The target is transcription elongation factor 1 homolog from Exophiala: MAPRKATTAGICKPRKKARLPKIFSCLVCDRNDVVRVEMRRKKKTVMKDGKRTKKTVREGVGKLQCSSCHVKFDYPIGHLSAEVDVYSAWVDSLEAQKEAKKAAVATSTTTGN

The starting design is a 90-residue minibinder: GRRTEVVDIRFESARDARRAFRRLLRSELIRNLFPSSPRVRYPDRPYFVRRGGPEESFYVRVRGNKIRVIMESERGRRFISVEDLLRIVQ

Predicted starting complex, target first:
Amino acid sequence: MAPRKATTAGICKPRKKARLPKIFSCLVCDRNDVVRVEMRRKKKTVMKDGKRTKKTVREGVGKLQCSSCHVKFDYPIGHLSAEVDVYSAWVDSLEAQKEAKKAAVATSTTTGN
Amino acid sequence: GRRTEVVDIRFESARDARRAFRRLLRSELIRNLFPSSPRVRYPDRPYFVRRGGPEESFYVRVRGNKIRVIMESERGRRFISVEDLLRIVQ
């Protein structure tokens, strides 16, 4: 199948790279643009050819925080982790907390007295 | 401001979830909204980022019997409805 003809604009602007979001909505306080994820990656001193060299390794901690309700969440990150992966892990943790509270309430209600 | 939407879809089995995941990624809806190839960091959680208009992104993760979709939109609204997602994955 032949490709469609492309028309290039007369002025070419530099294109931004496609990037995953780093700022999200808060699932606790339900506000937009308030959750920020910081990917803090480690640096290690390694020896190469008898001299010390600092290298940034991909391992580290993703630090999630809401600027509105101040909820925080830290999550270990690996080589291929992105900010959205930390956010998804936060969703998992909120689901786990909700299930734990539901179980605890049910236990208290069942014992009653 | 930007709005984040999280949609979790559960299936009866992991096989059903993976089949639905492949159907979603190959759907005309996704191809029309994100004509560029997705950036795949992990095969089970690719992402799509829209260029040339309002910045929008579409993250999809399959794990076990669940698909998770995380959508971001500059216009503060969902650009793919839950109804459309469910219609595709049936």

The binder lays a four-stranded sheet against a target helix that presents Val84, Tyr87 and Val91 alongside Ser88 and the acidic Asp85, Asp92 and Glu95. The site extends to the target's strand at Ser25 and its loops around Ala18 to Pro21, Asn32 and Leu80.

Every structure and binding effect here is a model's informed guess, not a measurement. Each mutant is built on, and compared with, the best design so far, called the template.

## Mutant 1: Y42R

Predicted affinity for Y42R goes up. In a binder loop, Tyr42 simply rests against the target's Leu80. Arginine keeps that contact, hydrogen bonds to the Leu80 backbone and forms a salt bridge with Asp85. Its long, positively charged side chain seems to suit this acidic spot, although the binder's Tyr59 loses its hydrogen bond to Asp85. Y42R joins the template.

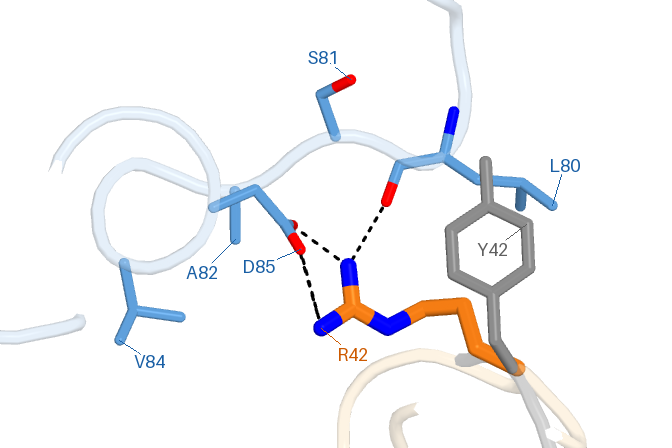
Y42R near the target's Leu80 and Asp85, with the old side chain gray, the new one orange and target residues blue. Here and below, any dashes link polar atoms that lie close in one sampled model; some don't hold up in repeat predictions, and the text doesn't count them.

## Mutant 2: Y59V

For Y59V, computed affinity declines sharply. Tyr59, on the binder's third strand, packs against the target's Val84 and Ser88 and hydrogen bonds to the latter. Valine reaches only Val84, and the binder shifts, losing its Arg45 salt bridge to Asp85. The short side chain probably leaves too much space unfilled.

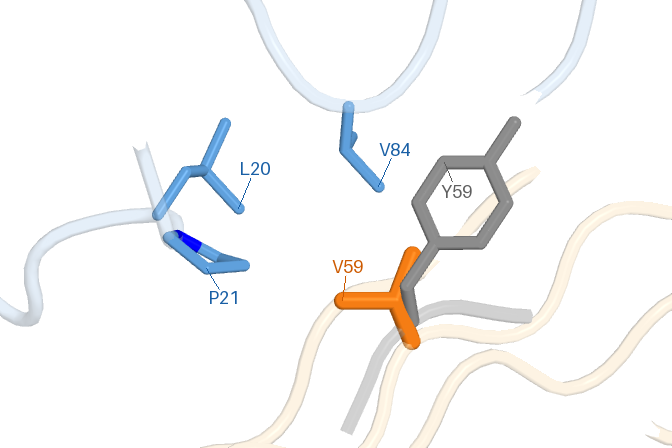
Y59V with the target's Leu20, Pro21 and Val84, the old binder overlaid on the new pose.

## Mutant 3: V49Y

In the model, V49Y seems to bind far less strongly than the template. Val49, on the binder's second strand, has no steady target contact at this stage. Tyrosine packs along the target's Arg19, Leu20 and Pro21 and hydrogen bonds to the Arg19 backbone. But the binder moves, and its Arg42 and Arg45 both let go of Asp85. The new contacts apparently cost more than they bring.

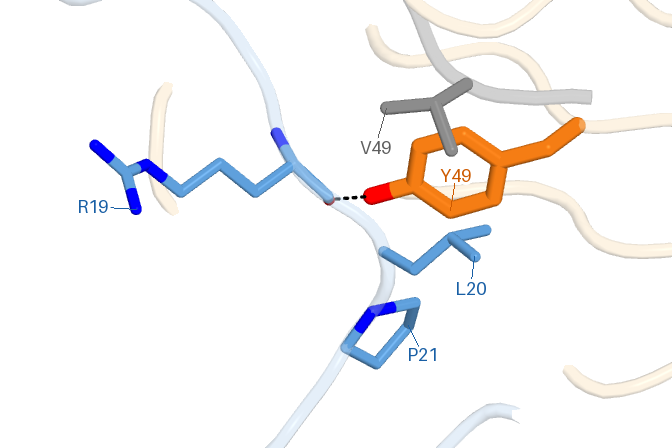
V49Y beside the target's Arg19, Leu20 and Pro21.

## Mutant 4: R68Y

With R68Y, predicted engagement with the target fades badly. Arg68, on the binder's fourth strand, hydrogen bonds to the target's Ser88, packs against Val91 and pairs with Asp92. With tyrosine, the model cannot place the binder reliably. A rigid, neutral ring presumably cannot replace arginine's combination of reach and charge.

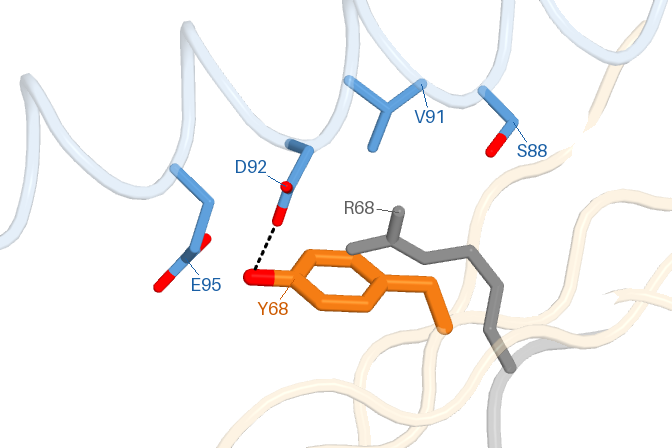
R68Y with the target's Ser88, Val91, Asp92 and Glu95.

## Mutant 5: I70G

I70G looks like a much worse binder than the template in the prediction. Ile70, also on the fourth strand, nestles among the target's Val84, Tyr87 and Ser88. Glycine yields no dependable binding arrangement. Removing the side chain likely empties a hydrophobic contact and may also loosen the strand.

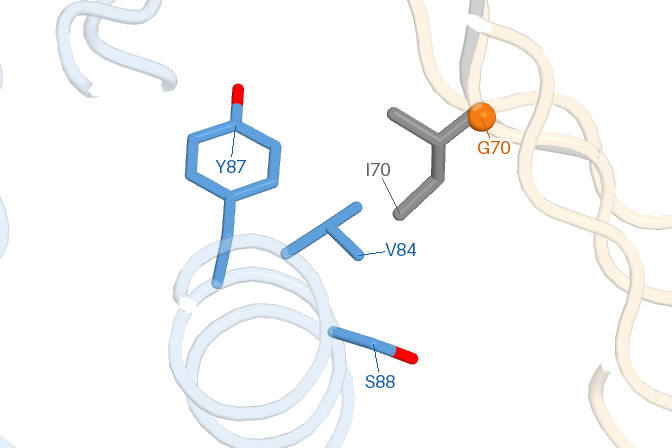
I70G overlaid on the template's pose, with the target's Val84, Tyr87 and Ser88.

## Mutant 6: R42H

Consider R42H, which leaves predicted binding about unchanged. Histidine still packs against the target's Leu80 but makes neither arginine's backbone hydrogen bond nor its salt bridge to Asp85. Those bonds are therefore not indispensable in the model, and the template keeps Arg42.

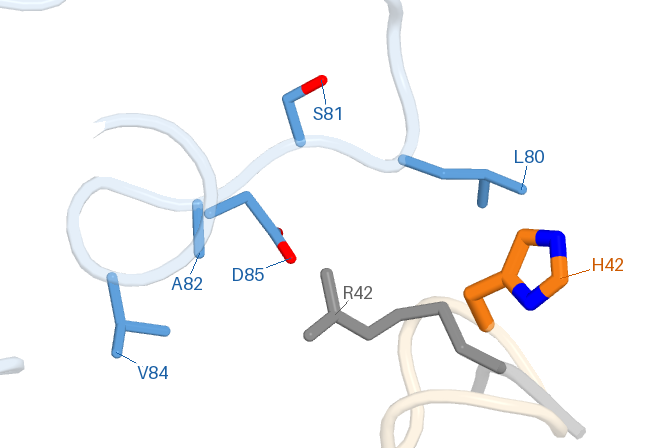
R42H near the target's Leu80 and Asp85.

## Mutant 7: Y47F

Predicted affinity for Y47F goes down. Tyr47, on the binder's second strand, lies against the target's Ala82 and Val84, whereas phenylalanine lies against Asp85. The binder shifts, and its Arg42 and Arg45 lose their salt bridges to that aspartate. The hydroxyl may help position the ring, though it has no identified hydrogen bond to the target.

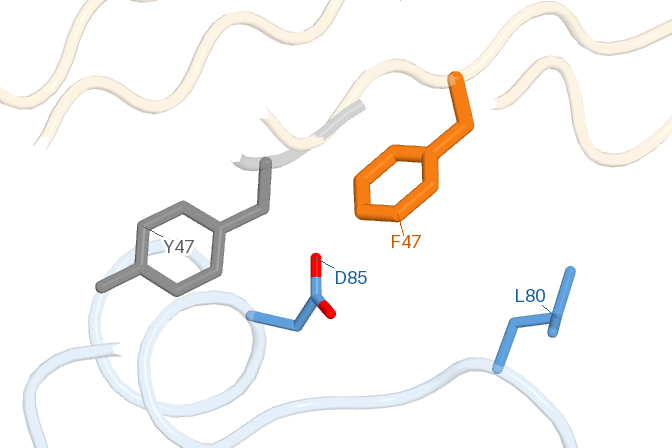
Y47F with the target's Leu80 and Asp85, the old binder overlaid on the new pose.

## Mutant 8: R3T

For R3T, computed affinity improves. Arg3, on the binder's first strand, only grazes the target's Ser25, and threonine merely brushes Ser25 and Asn32. The gains lie elsewhere: the binder's Arg39 hydrogen bonds to the Ala18 backbone, Val40 meets Leu20, and Tyr47 meets Pro21. Threonine favors strands and may help the sheet settle, but its own contacts do not explain the result. The template now carries R3T+Y42R.

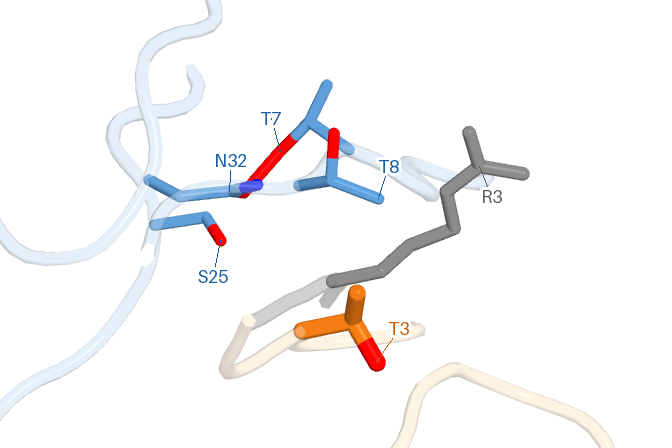
R3T near the target's Ser25 and Asn32.

## Mutant 9: R2I

It seems from the model that R2I binds much more weakly than the template. Arg2, in the binder's opening loop, lightly touches the target's Pro21, Ile23, Asn32 and Asp33. Isoleucine also makes only glancing contact, yet the binder moves and its Arg42 loses its bonds to Leu80 and Asp85. Positive charge near Asp33 may matter, but that is speculative.

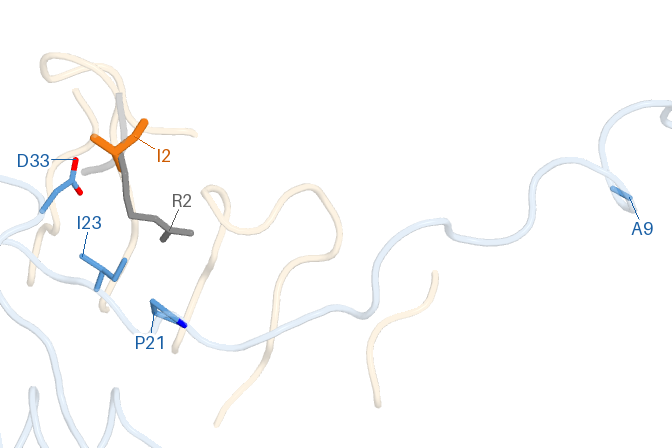
R2I with the target's Pro21, Ile23 and Asp33.

## Mutant 10: R45E

Modelled engagement with the target fades with R45E. From a binder loop, Arg45 forms a salt bridge with the target's Asp85. Glutamate puts a negative charge beside that aspartate instead. Repulsion plausibly explains the accompanying shift, in which the binder's Arg39 and Arg51 release Ala18.

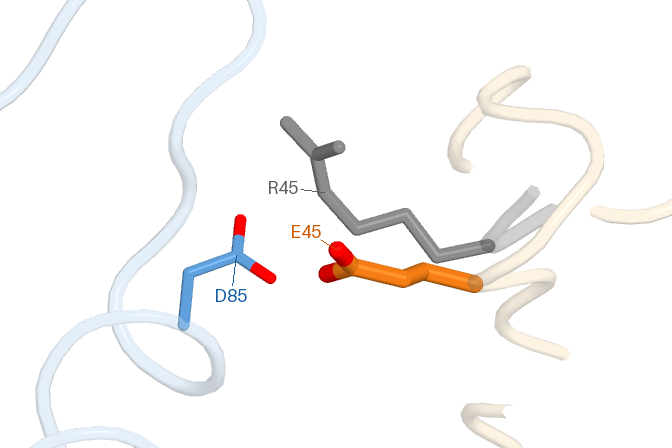
R45E beside the target's Asp85.

## Mutant 11: I70L

I70L is predicted to be a far poorer binder than the template. Leucine retains isoleucine's contacts with the target's Val84 and Tyr87 but misses Ser88. The binder repositions, giving up contacts with Ala18, Leu20 and Ala82. The two side chains are equal in size and similarly hydrophobic, so branching probably determines the fit.

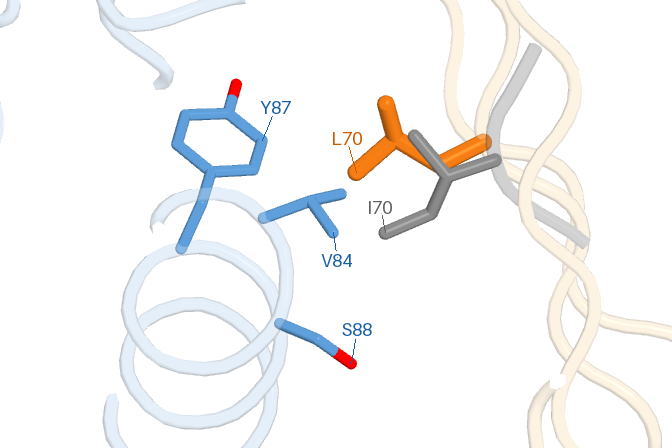
I70L against the target's Val84, Tyr87 and Ser88.

## Mutant 12: T4V

Next is T4V, which greatly hurts predicted binding. Thr4, on the binder's first strand, packs against the target's Phe24, Ser25 and Tyr87, and hydrogen bonds to Ser25 through both backbone and side chain. Valine keeps the aromatic neighbors but loses every link to Ser25. Since it essentially swaps a hydroxyl for a methyl, the hydroxyl likely anchors this strand pairing.

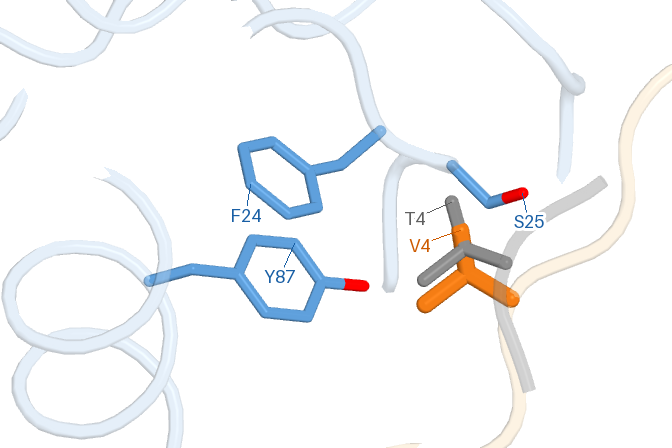
T4V with the target's Phe24, Ser25 and Tyr87.

## Mutant 13: R2V

Expected affinity for R2V goes down. Where Arg2 makes only faint contacts, valine forms a backbone hydrogen bond to the target's Asp33. Nevertheless, the binder shifts and sheds contacts with Ala18 and Leu20. As with isoleucine, a branched hydrophobic residue fares worse here, for reasons the local contacts leave unclear.

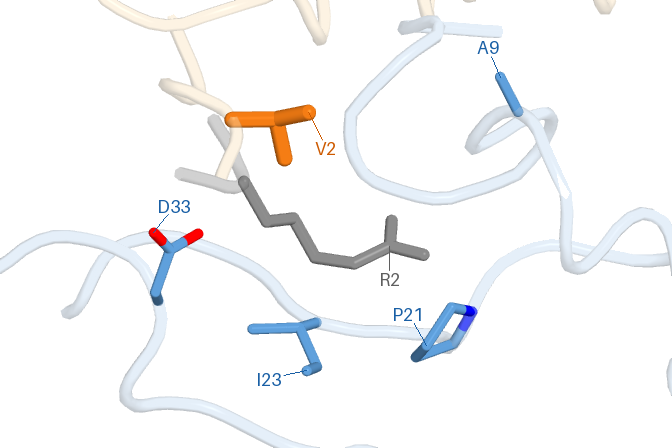
R2V near the target's Pro21, Ile23 and Asp33.

## Mutant 14: R42F

For R42F, modelled affinity declines steeply. Phenylalanine packs against the target's Leu80 without arginine's hydrogen bond or salt bridge. The binder moves, and its Arg39 leaves Ala18 and Leu20. Histidine lacked the same bonds and held steady on the earlier template, so the trouble may be a large, nonpolar ring near Asp85.

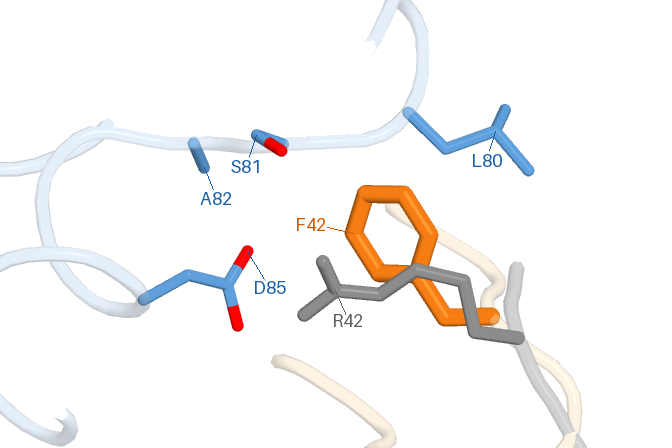
R42F near the target's Leu80 and Asp85.

## Mutant 15: T3L

T3L appears in the prediction to bind far less strongly than the template. Thr3 only skims the target's Ser25 and Asn32, yet with leucine the model finds no trustworthy placement for the binder. Such light contacts cannot explain this, though leucine might disturb the strand next to the binder's Thr4.

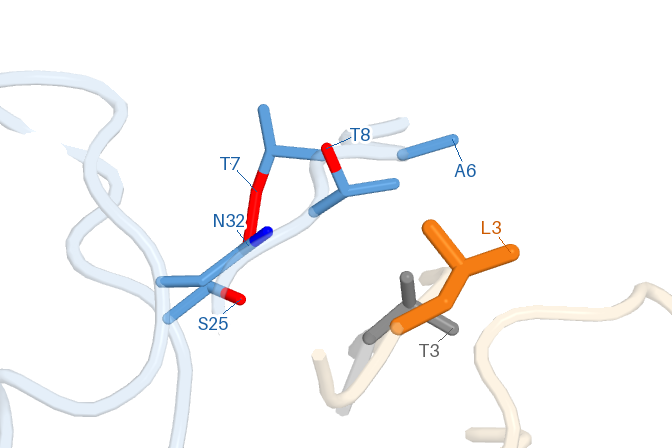
T3L overlaid on the template's pose, near the target's Ser25 and Asn32.

## Mutant 16: R42Q

With R42Q, computed engagement with the target weakens. Glutamine preserves arginine's packing and backbone hydrogen bond at the target's Leu80 but cannot form the salt bridge to Asp85. The binder's Tyr47 also loses Ala82. Charge may contribute, although histidine's result shows that a missing salt bridge is not the whole explanation.

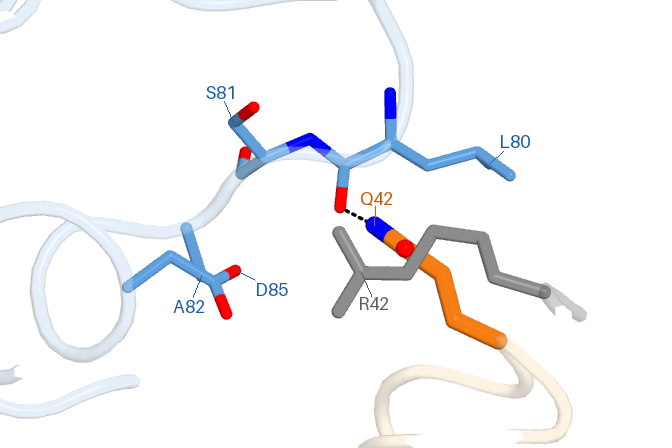
R42Q near the target's Leu80 and Asp85.

## Mutant 17: Y59F

In the model, Y59F looks like neither a better nor a worse binder than the template. Phenylalanine gives up tyrosine's hydrogen bond to the target's Ser88 but still packs against Val84 and Ser88. Set beside valine's large loss, this suggests that the ring matters more than the hydroxyl. The template keeps Tyr59.

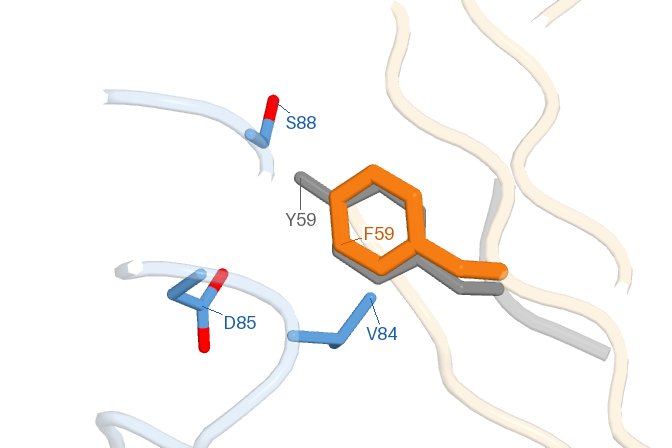
Y59F with the target's Val84, Asp85 and Ser88.

## Mutant 18: R68T

Take R68T, which severely hurts predicted binding. In this template, Arg68 contacts the target's Ser88 and Val91 and forms salt bridges with Asp92 and Glu95. Threonine, like tyrosine, leaves the model unsure where the binder sits. Both are neutral, which points to a need for a long, positive side chain.

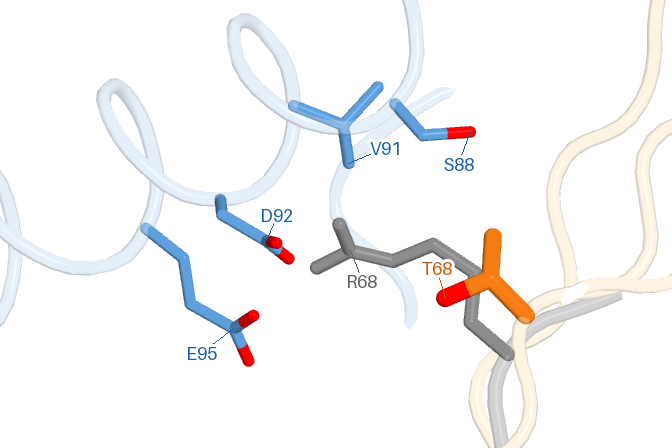
R68T with the target's Ser88, Val91, Asp92 and Glu95.

## What the target wants

The best design carries R3T+Y42R, has a confidently modelled interface and is predicted to bind better than the start: GRTTEVVDIRFESARDARRAFRRLLRSELIRNLFPSSPRVRRPDRPYFVRRGGPEESFYVRVRGNKIRVIMESERGRRFISVEDLLRIVQ

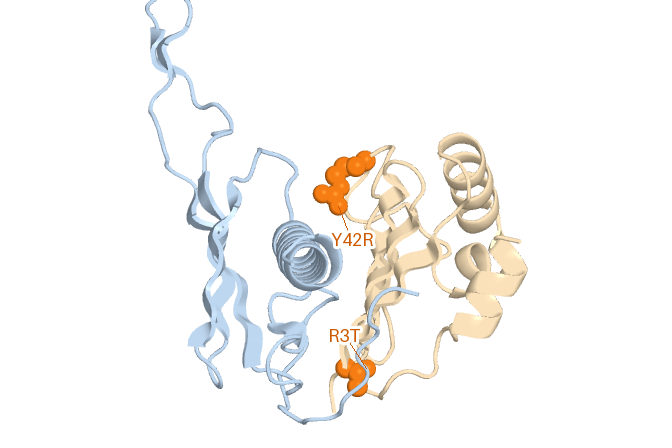
The final complex, with the target pale blue, the binder pale orange and the R3T+Y42R side chains as orange spheres.

The predictions favor close packing on the target's helix, surrounded by positive charge. The binder's Ile70 fits against Val84, Tyr87 and Ser88, where even leucine falls short, and position 59 needs an aromatic ring, with or without a hydroxyl. Binder Arg68 serves Asp92 and Glu95, while Arg45 and Arg42 face Asp85, with histidine a tolerated alternative at 42 on the earlier template. At the sheet's edge, binder Thr4 supplies hydrogen bonds to the target's Ser25.

On the binder, the predictions also favor Arg2, Thr3 and Tyr47, for less clear reasons. They argue against an acidic residue at 45, a bulky ring at 49, phenylalanine or glutamine at 42, and aliphatic replacements at 2 through 4. Above all, they discourage gaining a local contact at the price of displacing the rest of the interface.